Scientist: Which surface of the target, an ABM domain-containing protein, does this antibody Fv cover?

The target sequence is MITEVVQVDIKPGQEKDFEQAVEMAQSIFKRSKGWKSLEIHRSIEKPSRYRLFIKWETLESHTVDFREGPNFTEWRALVGPYFAAPPEVEHMTAIGKF

The starting design is VH: QVQLQESGPGLVKPSETLSLTCTVSGFTDKNYFDHWVRQAPGKGLEWLGVIFSNGLTKYNTPFTSRLTISVDTSKNQFSLKLSSVTAADTAVYYCARLGDRFKYHWGQGTLVTVSS VL: EIVLTQSPDFQSVTPKEKVTITCRASQSVEDDLHWYQQKPDQSPKLLIKHVSKLQSGIPSRFSGSGSGTDFTLTINSLEAEDAATYYCQQGEIVPFTFGQGTKLEIK

Computed backbone of the complex, before any changes:
Amino acid sequence: MITEVVQVDIKPGQEKDFEQAVEMAQSIFKRSKGWKSLEIHRSIEKPSRYRLFIKWETLESHTVDFREGPNFTEWRALVGPYFAAPPEVEHMTAIGKF
Amino acid sequence: QVQLQESGPGLVKPSETLSLTCTVSGFTDKNYFDHWVRQAPGKGLEWLGVIFSNGLTKYNTPFTSRLTISVDTSKNQFSLKLSSVTAADTAVYYCARLGDRFKYHWGQGTLVTVSS
Amino acid sequence: EIVLTQSPDFQSVTPKEKVTITCRASQSVEDDLHWYQQKPDQSPKLLIKHVSKLQSGIPSRFSGSGSGTDFTLTINSLEAEDAATYYCQQGEIVPFTFGQGTKLEIK
């Protein structure tokens, strides 16, 4: 299991519309092979900045199956209009929980 | 073997509605989306619009008032309707489906001529 | 709308030579840039997805590179069968758009 961490800056004034679009996107992720969960966090210091924490079964579940499939295109069509800049993406493994 | 086949009238009168259907066979992926592209004689490719698996449609800006893309999953078909056509809408129309692993499947294309 | 501008519009090339076609996007498309080949009276055929990933069955003489706004399709050692029109296409932002095309002819 891996965590995809996405940082995205949203066009000022479109934050609520973006949040609604992510909520609508649940069905896209639920149809996606290897998807496990999604959390969305809004920055306190930078109110137009968000981080998404997406759990995938494997790295390839995200980088191949999702990224190279039709569900990625649908996701980007739903949320992409709100992006002020390209998302920053990183993948992580859990090292511990204390 | 995946096949997409466009069908519909090859001649449409000005001001009428251009209507095409794409029939899909041999396709087994669970997730996909469908779109239409056209190419006027001697010109480049022009993307028209898309229908996603959740029914969401997105259209190229010049076509938002004239274009409808729809799907009939029970028949493995998706359709294009373009209203109020003019001679500028004369083109080869292609249907296409994107499946898993970025596999595009294209129809052969059908010429639609808008003429009196 | 993202405008894709290809260069050149036309090119006549001797067999076995290297051909370079460029695509410039009006804003970043990250790696959602794809290359198509279209021969006369045929539908478009995907050659390269996501900048540099060759589709199955496409000869290794085809390659792609670039990122963001500047992309290149390269044909190393041109073959006669490579005479076609080539299009770049972006899939980052709806409406998806194509470059105007590059027609490649064999001398």
């Amino acid at each position: 299991m891996i965590t995809e961490v996405v940082q995205v800056d949203i066009k000022p004034g479109q934050e609520k519309d973006f949040e609604q679009a992510v909520e609508m996107a649940q069905s896209i992720f639920k149809r996606s092979k290897g998807w496990k969960s999604l959390e969305i966090h809004r920055s306190i210091e930078k109110p137009s900045r968000y981080r998404l924490f997406i759990k995938w079964e494997t790295l390839e579940s995200h980088t191949v199956d999702f990224r190279e499939g039709p569900n990625f295109t649908e996701w980007r069509a739903l949320v992409g209009p709100y992006f002020a800049a390209p998302p920053e993406v990183e993948h992580m493994t859990a090292i511990g929980k204390f | 073997q995946v096949q997409l086949q466009e069908s519909g009238p090859g001649l449409v009168k000005p001001s009428e509605t251009l209507s095409l259907t794409c029939t899909v066979s041999g396709f087994t992926d669970k997730n996909y989306f469908d779109h239409w592209v056209r190419q006027a004689p001697g010109k480049g490719l022009e993307w028209l619009g898309v229908i996603f698996s959740n029914g969401l449609t997105k259209y190229n800006t010049p076509f938002t008032s004239r274009l409808t893309i729809s799907v009939d999953t029970s028949k493995n078909q998706f359709s294009l309707k373009l209203s109020s056509v003019t001679a500028a809408d004369t083109a080869v129309y292609y249907c296409a489906r994107l499946g898993d692993r970025f596999k595009y499947h294209w129809g052969q294309g059908t010429l639609v001529t808008v003429s009196s | 709308e993202i405008v894709l501008t290809q260069s050149p519009d036309f090119q006549s090339v001797t067999p076995k030579e290297k051909v370079t076609i460029t695509c410039r996007a009006s804003q970043s498309v990250e790696d959602d840039l794809h290359w198509y080949q279209q021969k006369p009276d045929q539908s478009p055929k995907l050659l390269i997805k996501h900048v540099s990933k060759l589709q199955s069955g496409i000869p290794s003489r085809f390659s792609g590179s670039g990122s963001g706004t500047d992309f290149t399709l390269t044909i190393n050692s041109l073959e006669a069968e490579d005479a076609a029109t080539y299009y770049c296409q972006q899939g980052e932002i709806v409406p998806f758009t194509f470059g105007q095309g590059t027609k490649l002819e064999i001398k």

Colleague: It covers a mostly helical patch running from about target V64 to P81, together with target R31. Charged side chains such as R67, E68, E74 and R76 lie among the uncharged P70, T73 and A77. Binder residues are marked VH or VL, and numbering runs sequentially along each chain, without an antibody scheme. Every structure and effect described here is a computed prediction, not a measurement.

Scientist: What happens with VH F52->Y and VH R101->N together?

Colleague: That variant scores far below the starting design. Originally, VH F52 rests against target T73, E74 and A77, while VH R101 touches target V64 and shares a backbone hydrogen bond with E68. The variant has no reliable modelled placement, so its contacts are unknown, and neither mutation can be blamed individually.

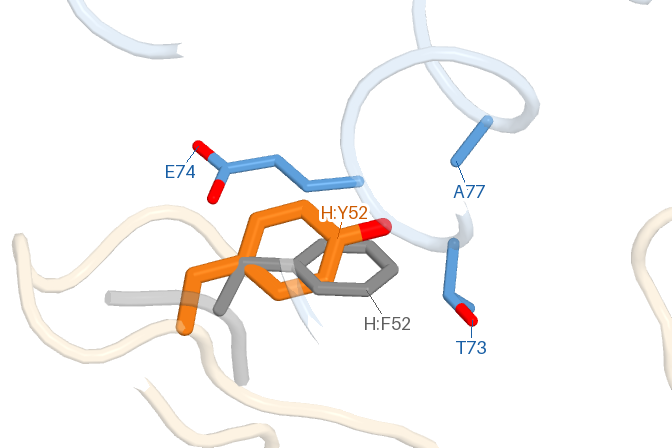
VH F52->Y is overlaid on the starting pose, with the old side chain gray, the new one orange, and target T73, E74 and A77 blue. Only one of the repeated predictions is pictured each time, with dashes for its possible hydrogen bonds; the text follows the consensus of the predictions, so the two can differ.

Scientist: How does VH D100->F fare in CDR-H3?

Colleague: It is predicted to be severely damaging. VH D100 only grazes target E68 and P70, so its contacts do not explain the drop, and the variant cannot be placed with confidence. Perhaps the loop has trouble accommodating a bulky aromatic ring.

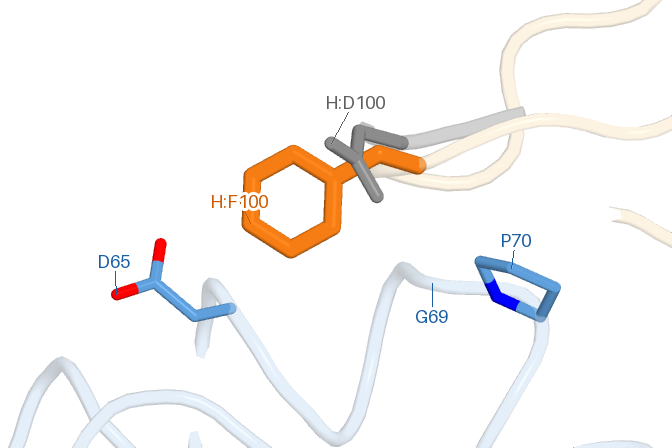
VH D100->F is laid onto the starting pose beside target D65, G69 and P70.

Scientist: And VL K49->L, in the framework?

Colleague: Predicted affinity decreases sharply, so the starting design remains the incumbent, the best so far. VL K49 forms a salt bridge with target E68, which leucine cannot do. Losing that charge pair is a plausible cause, although the variant's pose is too uncertain to show it.

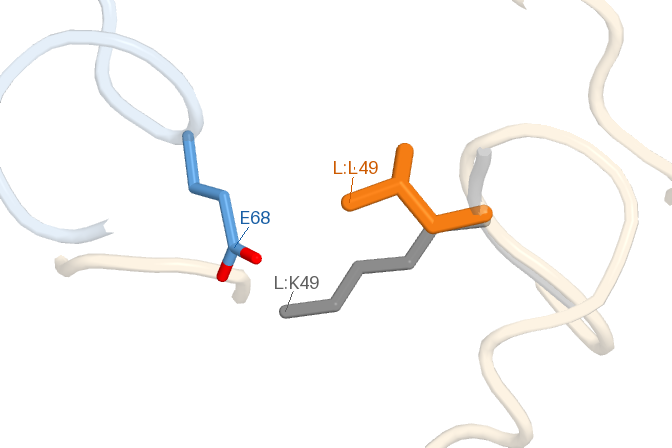
VL K49->L is superimposed on the starting pose near target E68.

Scientist: What about VH N54->S in CDR-H2?

Colleague: It outperforms the starting design by a wide margin in silico and becomes the incumbent. Both asparagine and serine hydrogen-bond to target E74, so the type of contact does not account for the gain. The shorter serine may offer its hydroxyl to the carboxylate with less crowding or better geometry.

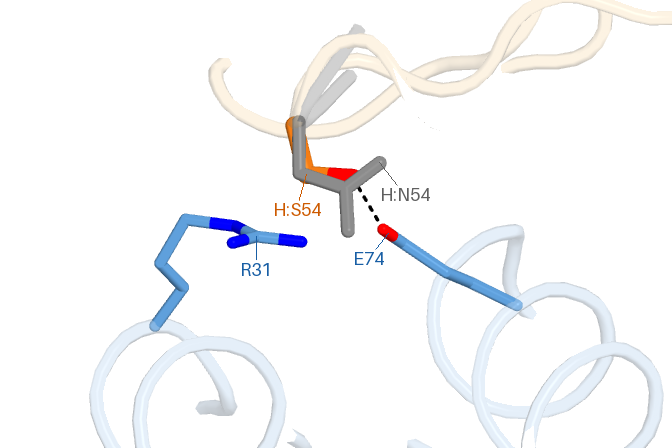
VH N54->S is shown with target R31 and E74.

Scientist: On that background, what do VH F33->N and VL D32->F do?

Colleague: The pair is predicted to be beneficial, and both mutations are carried forward. In CDR-H1, VH F33 lies against target P70 and T73, whereas asparagine hydrogen-bonds to the P70 backbone. In CDR-L1, VL D32 gives up a salt bridge with target R67, and the phenylalanine settles against R67 and F72.

Meanwhile, VL E30 gains a salt bridge to target R67, and VL I93 meets target R76. The arginine thus keeps acidic partners while acquiring an aromatic neighbour, which may help, but this variant cannot divide the credit between its mutations.

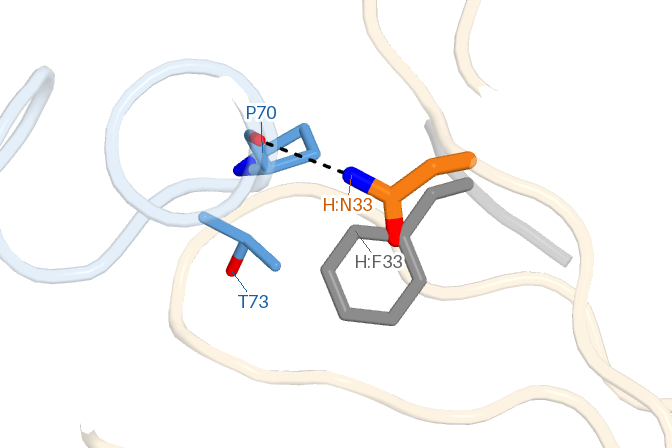
VH F33->N appears beside target P70 and T73.

Scientist: What comes of VH S54->R with VH G99->L?

Colleague: This variant underperforms the incumbent in silico. The hydrogen bond from VH S54 to target E74 disappears. Arginine bonds to target S27 instead, but brings its positive charge close to target R31, which is probably unfavorable. VH N31 also loses its hydrogen bond to target N71. In CDR-H3, VH position 99 has little contact either way, though replacing a flexible glycine could carry its own cost.

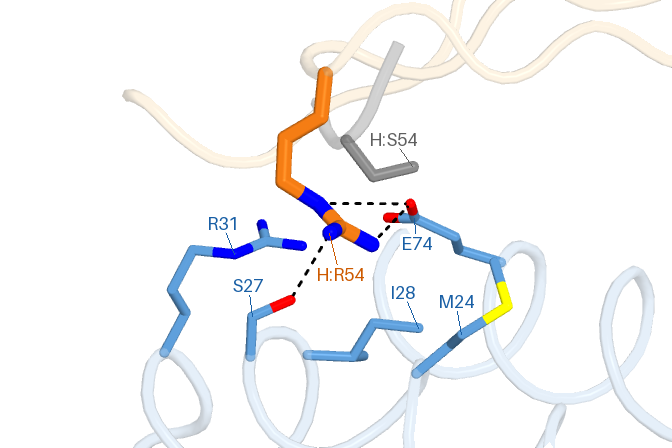
VH S54->R is drawn among target M24, S27, I28, R31 and E74.

Scientist: How does VH F102->H compare?

Colleague: It is predicted to be neutral and is not kept. Either residue at this CDR-H3 position makes a main-chain hydrogen bond to the backbone of target E68. That bond uses no side-chain atoms, which may be why one ring can replace the other.

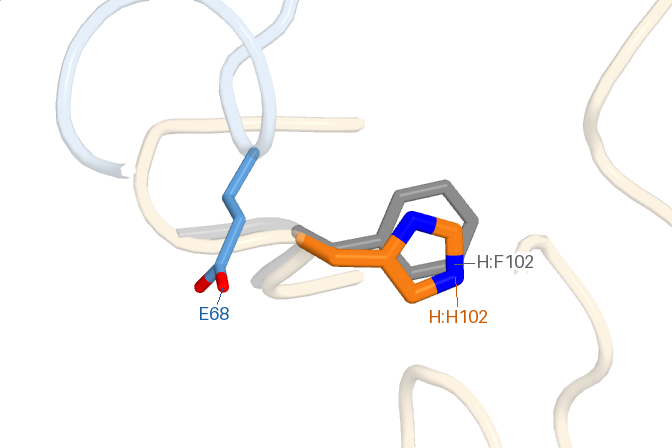
VH F102->H is shown next to target E68.

Scientist: What is the result for VH D100->K?

Colleague: The charge reversal is predicted to be tolerated, with no gain, and the incumbent stands. Like aspartate, lysine only skims target E68, G69 and P70. Elsewhere, VL E30 picks up contact with target P86, and VL I93 loses it with target R76. Charge seems unimportant here, so the earlier trouble with phenylalanine may reflect its shape or hydrophobicity, though that variant has a different background.

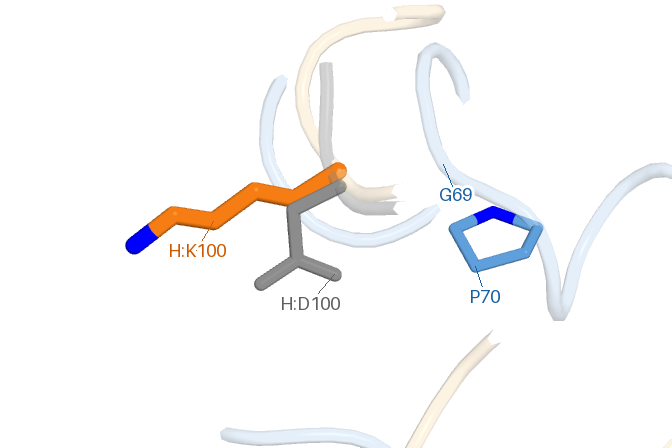
VH D100->K is pictured with target G69 and P70.

Scientist: And VL H50->Y in CDR-L2?

Colleague: It scores about level with the incumbent, so histidine stays. Both rings lean on target E68, and tyrosine adds a hydrogen bond to the backbone of target R67. An added bond need not pay off, possibly because its partners must first give up bonds to water.

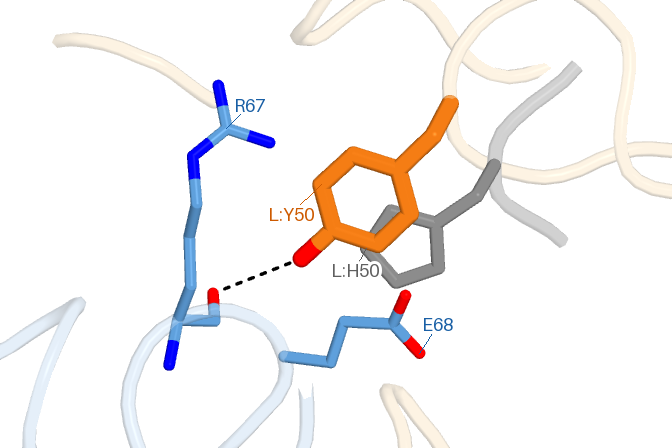
VL H50->Y appears with target R67 and E68.

Scientist: What does VH N33->S do?

Colleague: Predicted affinity decreases. VH N33 hydrogen-bonds to the backbone of target P70, while serine hardly reaches that residue and is presumably too short to make the bond. This supports keeping asparagine over serine, but does not settle how it compares with the original phenylalanine.

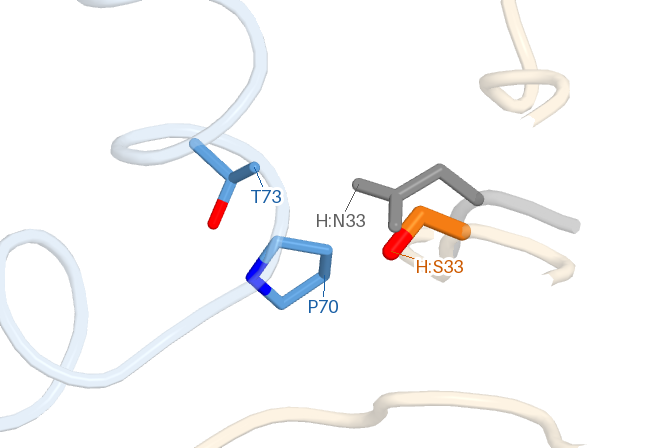
VH N33->S is drawn alongside target P70 and T73.

Scientist: How about VL I93->L in CDR-L3?

Colleague: Predicted affinity is essentially unchanged, and isoleucine is retained. Both side chains sit against target R76 and G80. They are equally sized and nonpolar, and this spot appears indifferent to where the chain branches.

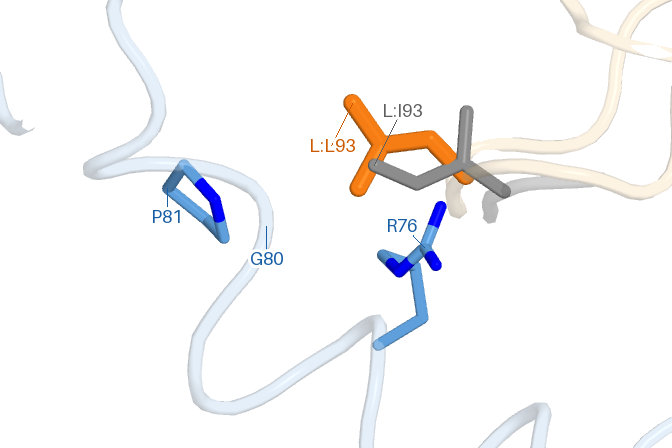
VL I93->L is shown near target R76, G80 and P81.

Scientist: What follows from combining VH N31->H and VH S54->V?

Colleague: The combination is predicted to be strongly deleterious. In CDR-H1 of the incumbent, VH N31 hydrogen-bonds to target N71 and to the backbone of target R31, whereas histidine merely rests against target R31. Valine has no hydroxyl, so the bond from VH S54 to target E74 goes too, leaving only glancing contacts. VH S53 gains a hydrogen bond to target R31, apparently without compensating. The lost polar contacts are a likely cause, but either mutation could dominate.

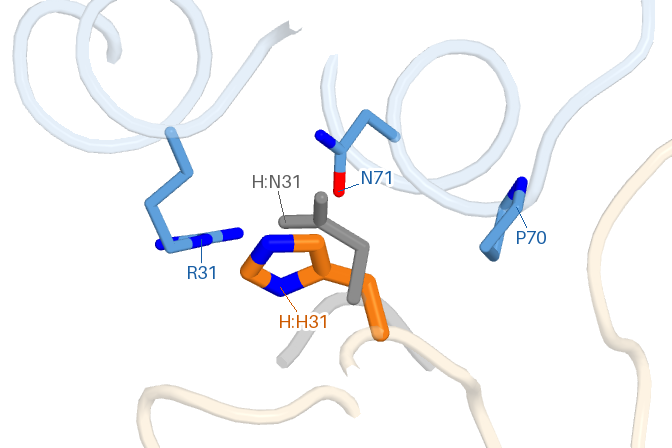
VH N31->H is pictured among target R31, P70 and N71.

Scientist: Where does VH L56->W land?

Colleague: It matches the incumbent in silico, or nearly so, and is not adopted. In CDR-H2, VH L56 touches target L78. Tryptophan spreads across target E74, A77 and L78 and hydrogen-bonds to E74. However, VH K58 loses contact with target A77, and VH R101 loses a salt bridge with target D65, so the gains and losses may cancel.

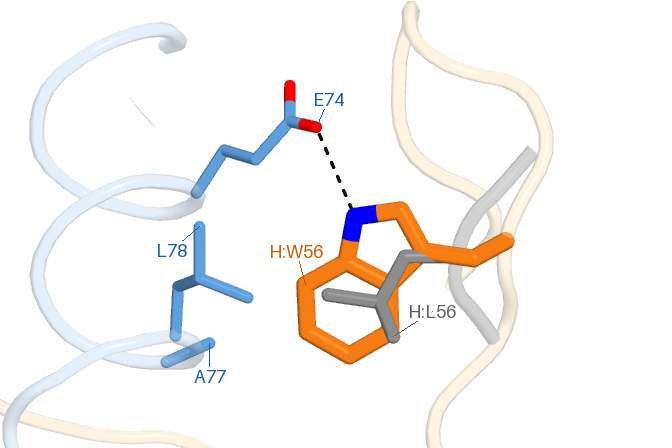
VH L56->W is shown against target E74, A77 and L78.

Scientist: And VH K58->L together with VH G99->L?

Colleague: That variant scores below the incumbent. VH K58, in CDR-H2, lies against target A77, which the shorter leucine scarcely contacts. VL V94 also loses its contact with target A77, although VH N33 gains packing against target P70. VH L99 again stays at the fringe of the interface. Poorer coverage of target A77 could explain the decline, but both variants containing VH G99->L fall behind, so an effect on the loop is also possible.

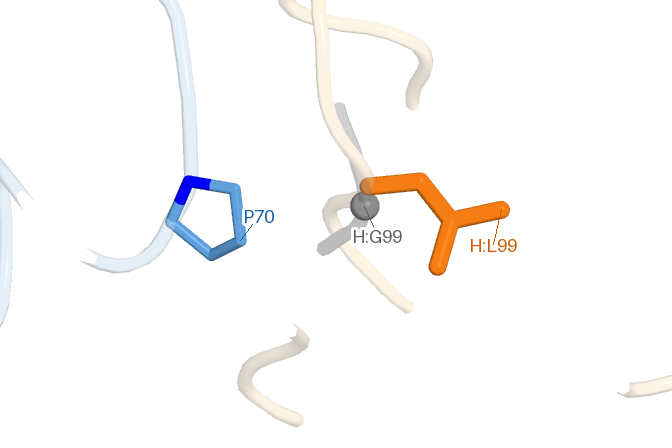
VH G99->L appears near target P70.

Scientist: What about VL E92->F and VL V94->L, both in CDR-L3?

Colleague: Together they are predicted to be neutral, and neither is carried forward. VL E92 trades its salt bridge with target R76 for aromatic packing against F72 and R76. At VL position 94, the contact shifts from target A77 to T73, and VL I93 loses touch with target R76. Packing may substitute for the charge pair, or the two mutations may have opposing effects.

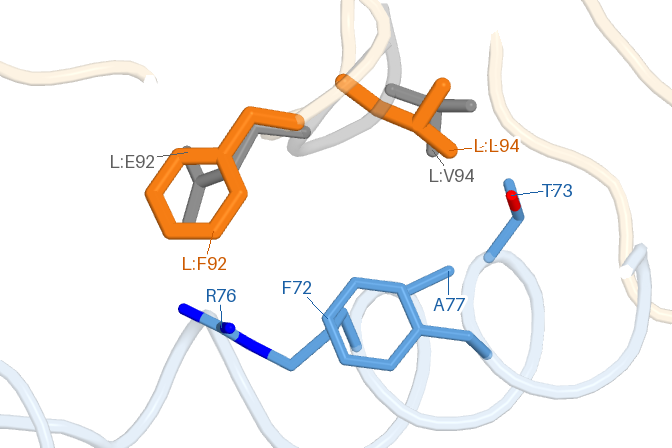
VL E92->F and VL V94->L are drawn with target F72, T73, R76 and A77.

Scientist: How does VH S53->Q fare in CDR-H2?

Colleague: It is predicted to be advantageous and becomes the incumbent. Serine only brushes target R31 and E74, while glutamine both hydrogen-bonds to target R31 and lies against it. Its longer side chain probably spans the gap, presenting a neutral amide that can accept a hydrogen bond from the arginine.

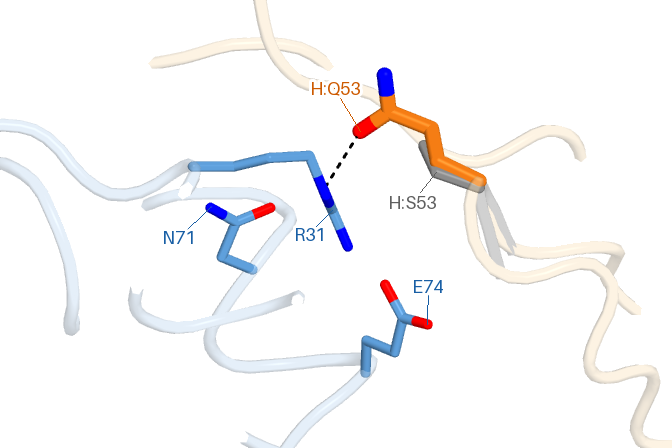
VH S53->Q is shown with target R31, N71 and E74.

Scientist: Which design comes out best overall?

Colleague: That one, which scores far above the starting design and has a confidently predicted interface. It carries VH F33->N, VH S53->Q, VH N54->S and VL D32->F.

Its sequence is VH: QVQLQESGPGLVKPSETLSLTCTVSGFTDKNYNDHWVRQAPGKGLEWLGVIFQSGLTKYNTPFTSRLTISVDTSKNQFSLKLSSVTAADTAVYYCARLGDRFKYHWGQGTLVTVSS VL: EIVLTQSPDFQSVTPKEKVTITCRASQSVEDFLHWYQQKPDQSPKLLIKHVSKLQSGIPSRFSGSGSGTDFTLTINSLEAEDAATYYCQQGEIVPFTFGQGTKLEIK

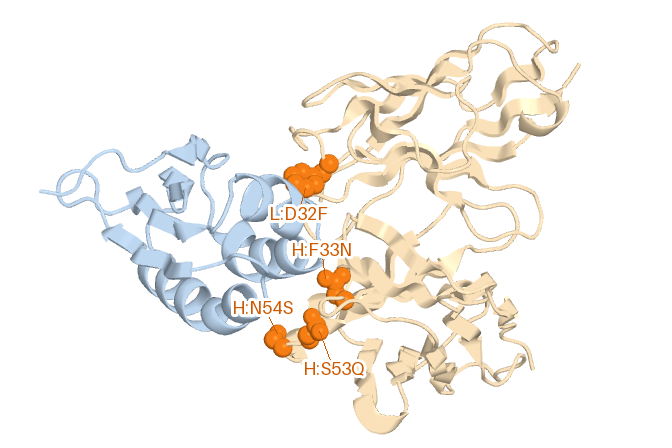
The whole final complex has the target in pale blue and the binder in pale orange, with side chains that differ from the start as orange spheres.

Scientist: So what does this target want from a binder?

Colleague: The predictions favor neutral polar side chains of suitable length on the VH side. The clearest cases are short VH S54 for target E74, longer VH Q53 for target R31, and VH N33 for the target P70 backbone. VH N31 adds bonds to target R31 and N71. Around these, VH F52, VH L56, VH L98 and VL F96 provide nonpolar cover for target P70, T73, A77 and L78.

The charged surface is modelled with complementary partners. Acidic VL E30 and VL D31 meet target R67 beside aromatic VL F32, and VH R101 pairs with target D65. Target E68 takes VL K53 and backbone bonds from CDR-H3. Lysine is also favored over leucine at VL position 49, although its starting salt bridge is not evident in the final model.

The predictions argue against phenylalanine at VH 100 and serine at VH 33. From paired mutations only, they also suggest caution with arginine or valine at VH 54, and with replacing VH N31, VH F52, VH K58, VH G99 or VH R101. VH 56, VH 102, VL 50 and VL 93 tolerate the alternatives tried, but extra contacts alone do not ensure higher predicted affinity.